The starting design is a nanobody modelled against subunit IIA of a PTS sugar transporter from Bacillota.

Target: VVAPFDGTIVTLFPTTHALGLISDNGTELLIHIGIDTVQLEGEGFEAFVKQGDRVKKGQTLVTFDLEGIKKAGFSTQIPIVVTNTADYLDIL

Starting nanobody: QVQLQESGGGLVQAGGSLRLSCAVSGSISGIVDTGWYRQAPGKQREFVASINPEGTAVYRDSVKGRFTISRDNAKNTVYLQMNSLKPEDTAVYYCNALDQGRRGYFGIVRYWGQGTQVTVSS

Predicted structure:
Amino acid sequence: VVAPFDGTIVTLFPTTHALGLISDNGTELLIHIGIDTVQLEGEGFEAFVKQGDRVKKGQTLVTFDLEGIKKAGFSTQIPIVVTNTADYLDIL
Amino acid sequence: QVQLQESGGGLVQAGGSLRLSCAVSGSISGIVDTGWYRQAPGKQREFVASINPEGTAVYRDSVKGRFTISRDNAKNTVYLQMNSLKPEDTAVYYCNALDQGRRGYFGIVRYWGQGTQVTVSS
């Protein structure tokens, strides 16, 4: 997973399966790697950034073990939600 | 579910200070981030500051050095100390919590408080 824009890491989940970024112009995104993958408790995920880091578009943020996630029975879809609007709260 | 209650807003002269509080209650064990956003009339809601359970803080560039976010784990309360306030800091300030969420979904829920008005006069 790479940064979609220049910005700042606002949130890095302890299990590294999800993170929040804010762009230099104020757009906030939440990137979630897989579905229900919080249940992996960080297994198969590796962070290359920490909360508060400045990042550039294309910079590697997190890597994950695609085959390991599939073998554990989880989806490898990566929902990306714009979180600076109220509408994102309906995505569960 | 999580409930957020803001307090501490008000009217202050430019250069002044205010301290906002956000009391967090309910099922709080899944919260990964708590922070503050603000919304001025006619503008989009914007990030101000956040703090994680371990005390790591992130700030919007325009408030860095003037605002300080902190937490009191015993009271489950997050504070925003706002110093050197400017008229452009005038907004409704919203407390926000990001919850890791429930089983069966990608599980992330964002909770908002009701907002507290901060008005900075020249």
């Amino acid at each position: 997973v790479v940064a979609p824009f220049d910005g700042t890491i606002v949130t890095l989940f302890p299990t590294t399966h999800a993170l929040g970024l804010i762009s230099d112009n104020g757009t906030e995104l939440l990137i979630h790697i897989g579905i229900d993958t919080v249940q992996l408790e960080g297994e198969g995920f590796e962070a290359f950034v920490k909360q508060g880091d400045r990042v550039k578009k294309g910079q590697t943020l997190v890597t994950f073990d695609l085959e390991g996630i599939k073998k554990a029975g989880f989806s490898t879809q990566i929902p990306i939600v714009v979180t600076n609007t109220a509408d994102y709260l309906d995505i569960l | 579910q999580v409930q957020l209650q803001e307090s501490g807003g008000g009217l202050v002269q430019a250069g002044g200070s205010l301290r906002l509080s956000c009391a967090v209650s309910g099922s709080i064990s899944g919260i990964v981030d708590t922070g503050w956003y603000r919304q001025a009339p006619g503008k989009q809601r914007e990030f101000v500051a956040s703090i994680n359970p371990e005390g790591t803080a992130v700030y919007r560039d325009s408030v860095k050095g003037r605002f300080t976010i902190s937490r009191d784990n015993a009271k489950n309360t997050v504070y925003l100390q706002m110093n050197s306030l400017k008229p452009e800091d005038t907004a409704v300030y919203y407390c926000n919590a990001l919850d890791q969420g429930r089983r069966g979904y990608f599980g992330i829920v964002r909770y908002w408080g009701q907002g507290t008005q901060v008005t900075v006069s020249s």

Numbering runs sequentially along each chain, without an antibody scheme. The nanobody's CDR1 lies against target T11, F13 and P14, CDR2 sits by target V10 and Q51, and the framework reaches target I22 and E28. CDR3 stretches from target F13 across L30 and H32 to L92.

Every structure and change in binding here is computed, not measured. Each round makes substitutions in the parent, the best nanobody so far.

## Round 1

What does N52D/I108L do to binding?

Prediction: It impairs binding. In the parent, N52 hydrogen-bonds to target Q51, and I108 rests on target F13 and L30. The variant cannot be placed reliably, so neither the added charge nor the reshaped side chain can be singled out.

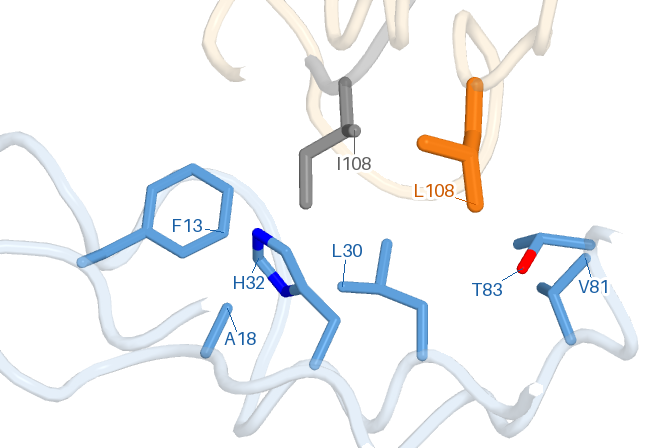
I108L near target F13, L30 and H32, with the old side chain gray, the new one orange and target residues blue. Throughout, dashed lines are the polar contacts of just the one model drawn; the text follows the consensus of the predictions, so the two can differ.

## Round 2

Should Y105N/F106G go into affinity maturation?

Prediction: Optional; binding seems unaffected, and the parent stays. Y105's backbone hydrogen bond to target D36 disappears, as does F106's packing against target H32, I35, I91 and L92. These CDR3 aromatics may contribute less than their contacts suggest.

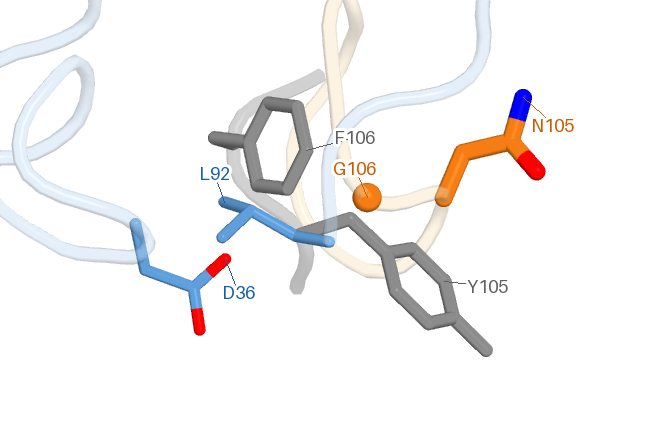
Y105N/F106G by target D36 and L92, with the old binder overlaid on the new pose.

## Round 3

How does S50E/L98G change affinity?

Prediction: Probably lowers it. S50 only grazes target V10 and Q51, while L98 lies against target T11 and F13. The variant's position is uncertain; losing leucine's hydrophobic surface or introducing a charge near target V10 could be responsible.

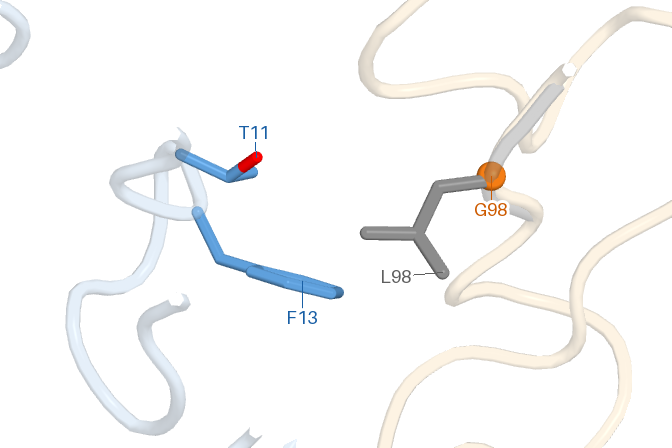
L98G by target T11 and F13, with the variant overlaid on the earlier pose.

## Round 4

What effect does T56M have on binding?

Prediction: It leaves binding essentially unchanged and is not kept. Threonine and methionine both just brush target Q51, so the longer CDR2 side chain apparently finds nothing more to grip.

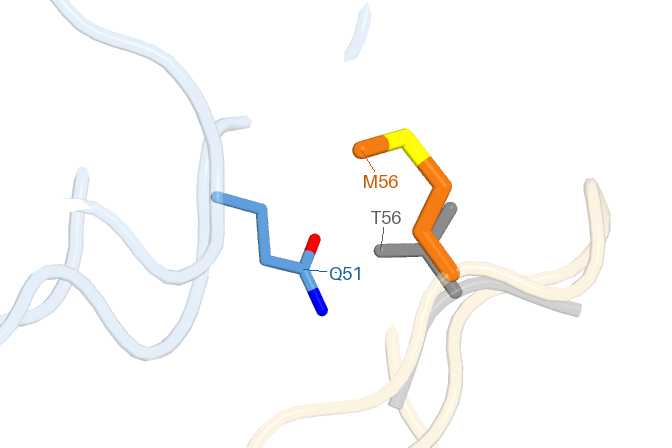
T56M beside target Q51.

## Round 5

Is V109R/R110K worth taking forward?

Prediction: Yes; it seems to boost binding and becomes the parent. R109 leans on target Y88, where valine had no lasting contact. K110 preserves the salt bridge to target E28 and adds a hydrogen bond to the target's T83 backbone. Either gain may offset F106 losing touch with target I91.

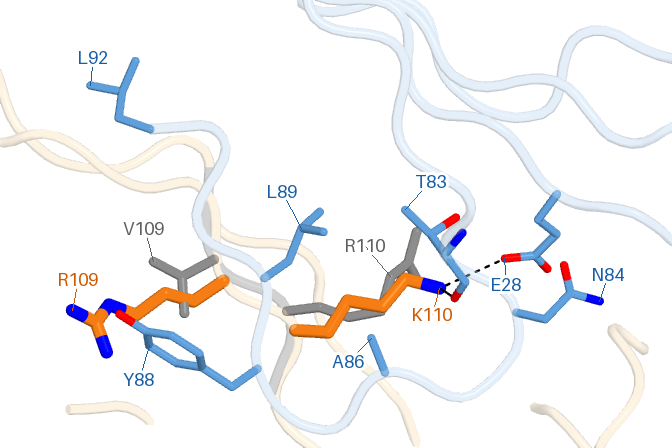
V109R/R110K near target E28, T83 and Y88.

## Round 6

How does V32I/Q100E/F106S/I108V affect affinity?

Prediction: Probably raises it, and all four are kept. Where Q100 only contacted target F13, E100 also meets target V38 and hydrogen-bonds to target H17 and H32. A carboxylate suits histidine donors, making this a plausible but unisolated contributor.

I32 still covers target F13 and P14, S106 gives up packing on target I35, and V108 trades target H32 and L89 for I91. Framework R45 gains a salt bridge to target D87.

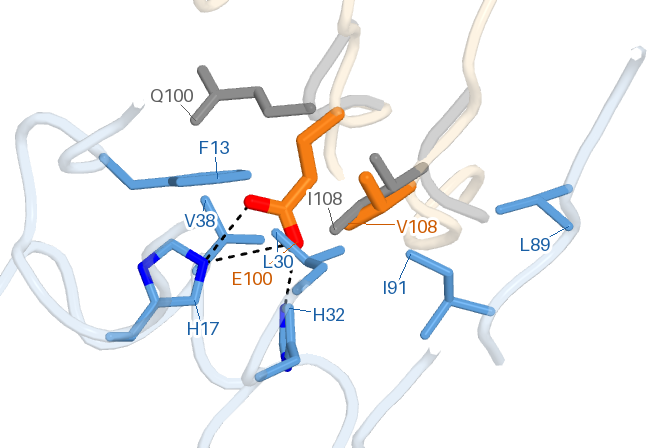
Q100E and I108V among target F13, H17, L30 and H32.

## Round 7

What does G107S do to binding?

Prediction: It makes little difference, so glycine stays. Serine loses a glancing contact with target L92. Elsewhere, Y105 gains target H32 and I35 while V108 loses target F13 and L30, among shifts that may cancel out.

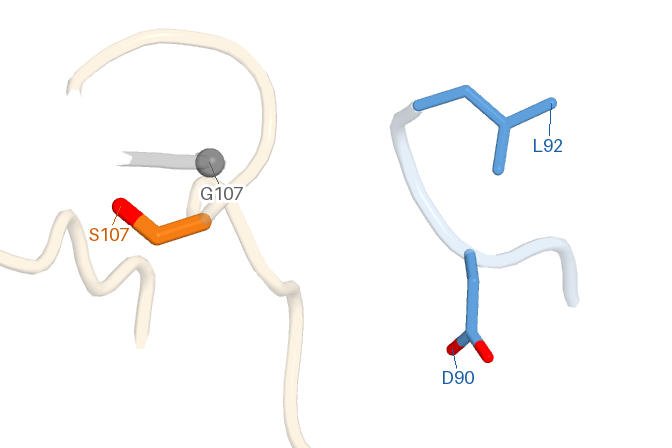
G107S near target D90 and L92.

## Round 8

Should E100D/R109A be carried forward?

Prediction: No; it seems to undermine binding. Aspartate keeps the charge but is one carbon shorter, and loses the hydrogen bonds to target H17 and H32. Alanine removes the salt bridge that R109 makes to target D90 in this parent. Either loss could matter.

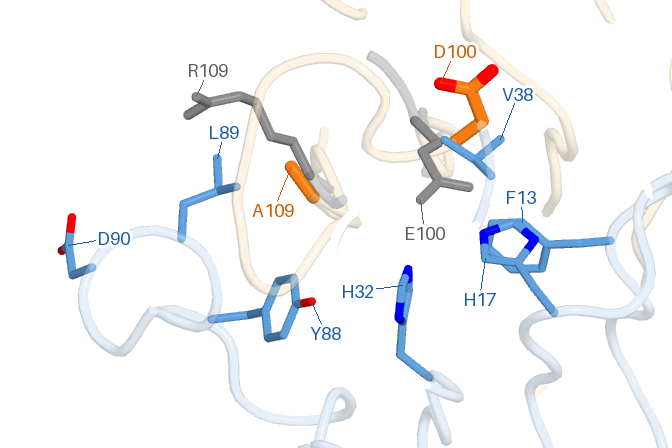
E100D/R109A with target H17, H32 and D90.

## Round 9

How does R109L/Y111K change affinity?

Prediction: Probably lowers it. Leucine cannot pair with target D90 and only skims target I91 and L92, while K110 loses its bond to the target's T83 backbone. Neither residue at 111 holds a contact, which points tentatively to position 109.

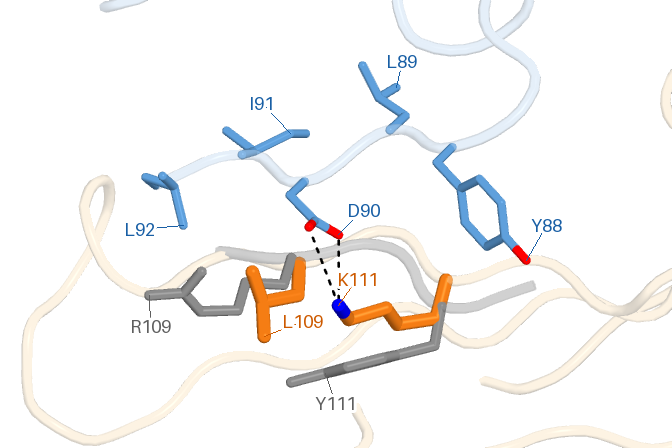
R109L/Y111K near target Y88, D90 and L92.

## Round 10

What happens to binding with S106N?

Prediction: It stays about the same, and serine remains. Asparagine settles against target D36, which serine hardly reaches, but the extra contact brings no evident benefit.

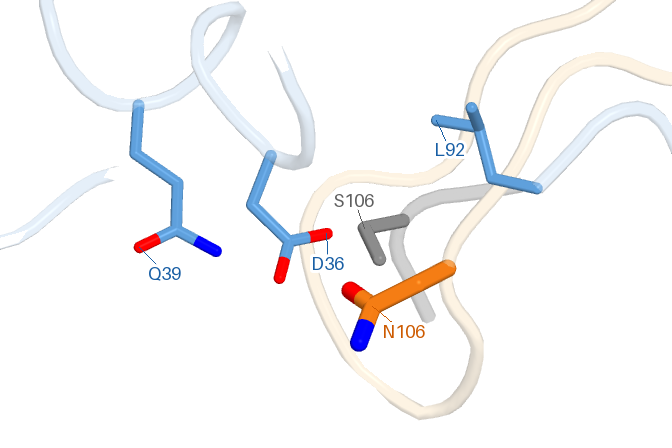
S106N by target D36 and L92.

## Round 11

Does L98I/R109Y belong in the design?

Prediction: No; it seems to weaken binding. Isoleucine, branching closer to the backbone, keeps target T11 but loses F13. Tyrosine cannot replace the salt bridge to target D90, and R45's bridge to target D87 also goes. The cost cannot be divided between the substitutions.

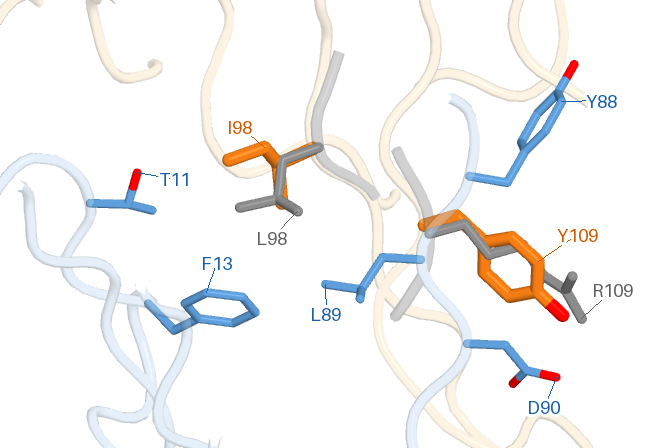
L98I/R109Y with target T11, F13 and D90.

## Round 12

What does I32V/E100D do to affinity?

Prediction: Probably reduces it. V32 retains target F13 and P14, but D100 again misses both target histidines, and R45 loses target D87. With R109 unchanged this time, the case for glutamate's reach grows, although I32V may contribute.

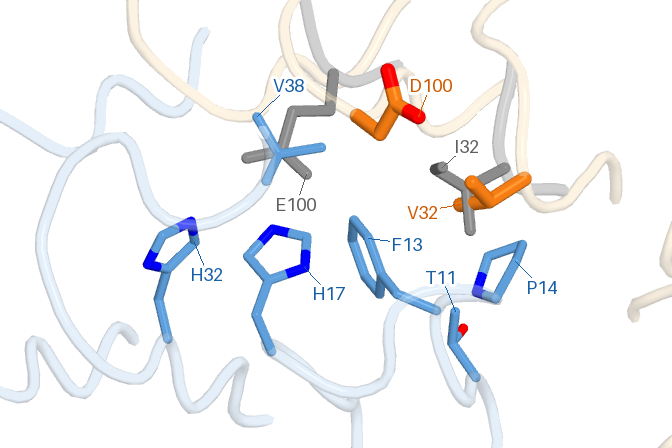
I32V/E100D near target F13, P14, H17 and H32.

## Round 13

What does D99Y do to binding?

Prediction: It enhances binding and joins the parent. Neither side chain at this CDR3 position has a steady partner on the target, and R45's salt bridge to target D87 is lost. The contacts do not explain the gain.

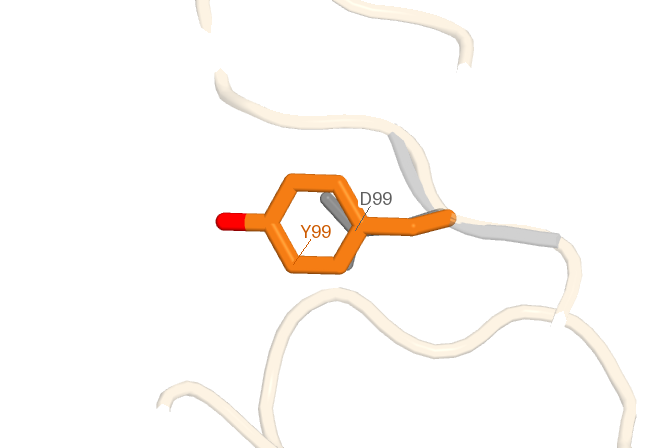
D99Y, with no target residue close enough to draw.

## Round 14

Should D33R/E100G/R102Q/R109P go into affinity maturation?

Prediction: No; it seems to undermine binding severely. The substitutions remove side chains that bond to target T11 (D33), H17 and H32 (E100), and D90 (R109), and proline also constrains the backbone. R102's backbone had bonded to target Q39. No dependable complex emerges to separate the effects.

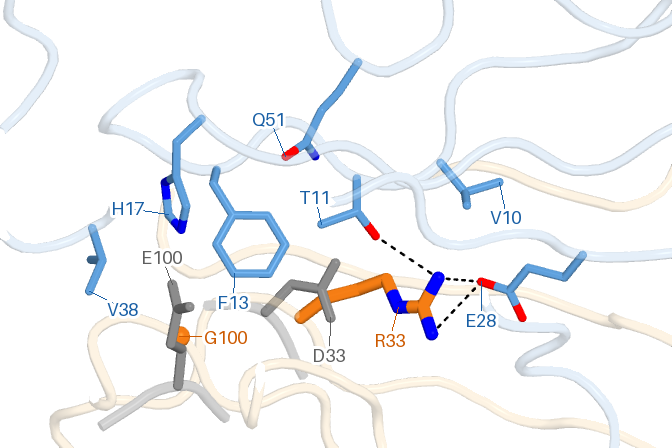
D33R and E100G near target T11, F13 and H17.

## Round 15

How does S50N/Y105D change affinity?

Prediction: Probably raises it, and both are adopted. N50 hydrogen-bonds to the backbone of target V10, which the shorter serine only grazes in the parent. D105 gives up tyrosine's packing on target I35, while R45, R102 and R109 gain packing on target A86, V38 and D90, respectively. The new bond may help, but is not tested alone.

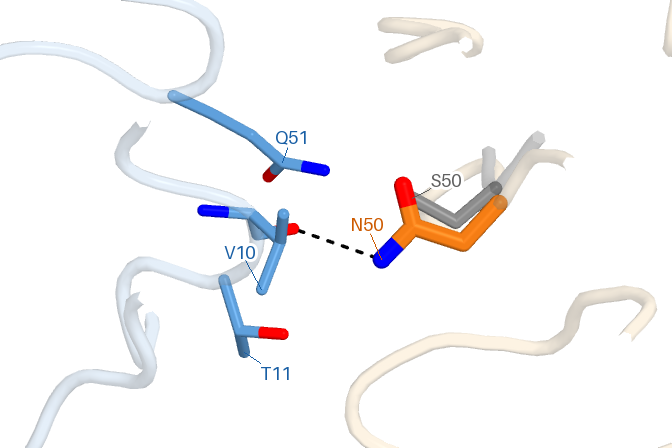
S50N by target V10, T11 and Q51.

## Round 16

What effect does V58T have on binding?

Prediction: It leaves binding much as it was, so valine stays. Threonine keeps target V10 but swaps packing on target Q51 and G52 for a hydrogen bond to Q51, which N50 now bonds as well. The trade appears even.

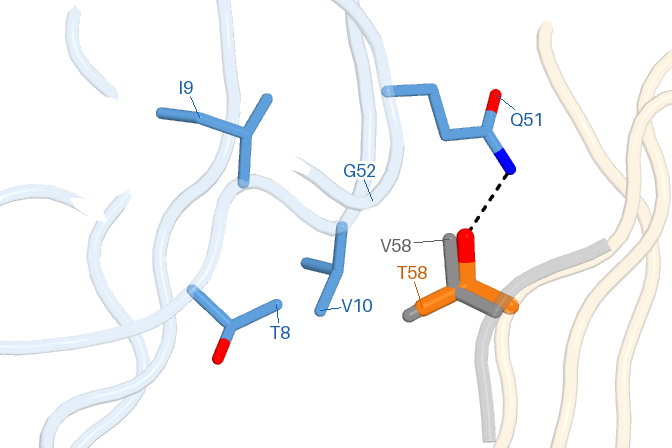
V58T among target V10, Q51 and G52.

## Round 17

Is I32F/N50Y/E100D/R102Y worth keeping?

Prediction: No; binding seems far weaker. Aromatic rings replace the side chains meeting target F13 and P14 (I32), V10 (N50) and V38 (R102), and E100 is shortened. Crowding and lost hydrogen bonds are plausible causes, but the variant has no trustworthy placement.

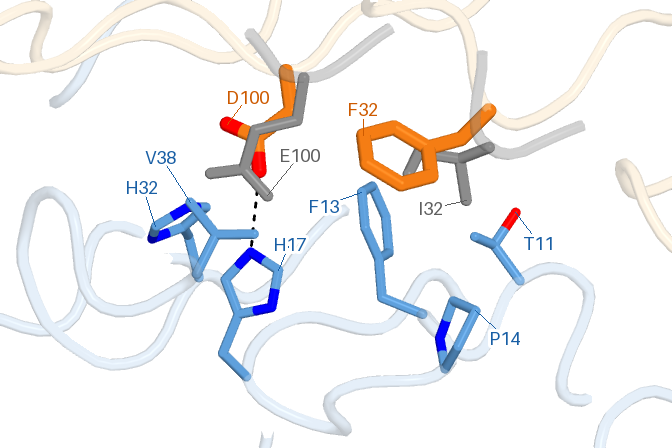
I32F and E100D near target F13, P14, H17 and H32.

## Round 18

How does L98F/G101L affect affinity?

Prediction: Probably lowers it sharply. F98 keeps target T11 and F13 and adds L30. L101, like glycine, scarcely meets target V38, and R102 loses its packing there. The contacts do not account for so large a drop; the ring may fit poorly, or CDR3 may need glycine's flexibility.

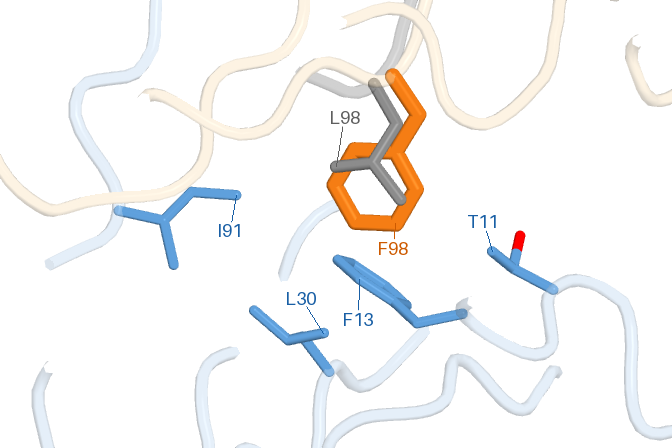
L98F with target T11, F13 and L30.

## What this target wants

The best design comes from round 15 and carries V32I/S50N/D99Y/Q100E/Y105D/F106S/I108V/V109R/R110K. It is predicted to bind far better than the start, with moderate confidence in the modelled interface.

Final nanobody: QVQLQESGGGLVQAGGSLRLSCAVSGSISGIIDTGWYRQAPGKQREFVANINPEGTAVYRDSVKGRFTISRDNAKNTVYLQMNSLKPEDTAVYYCNALYEGRRGDSGVRKYWGQGTQVTVSS

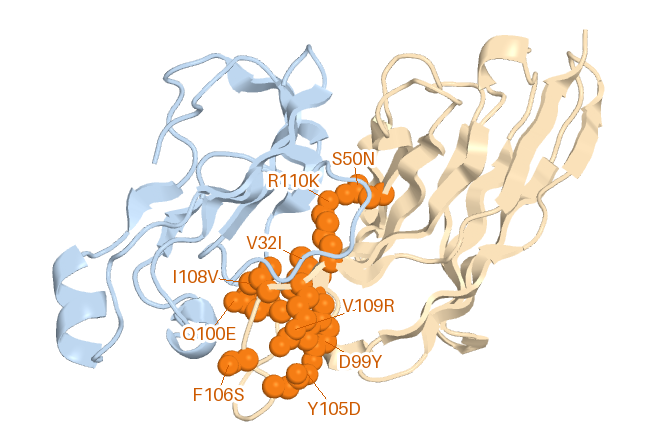
The final complex, with the target pale blue, the nanobody pale orange and side chains changed from the start as orange spheres.

The predictions favor aliphatic side chains around target F13, supplied by I32 and L98, with V108 against target L30, I91 and L92. They favor polar groups with enough reach: E100 for target H17 and H32, N50 for the target's V10 backbone, and positive R109 and K110 for target D90 and E28. Most of these preferences are inferred from combined substitutions. Y99 helps on its own, for no visible reason.

The retained nanobody residues D33, Y37 and N52 hydrogen-bond to target T11, E28 and Q51, respectively, and F47 covers target V10 and I22. Positions 56, 58 and 105 to 107 appear more forgiving.

The predictions argue against shortening E100, removing the charge at 109, replacing L98, or adding several bulky residues at once. More contacts alone do not promise better predicted binding.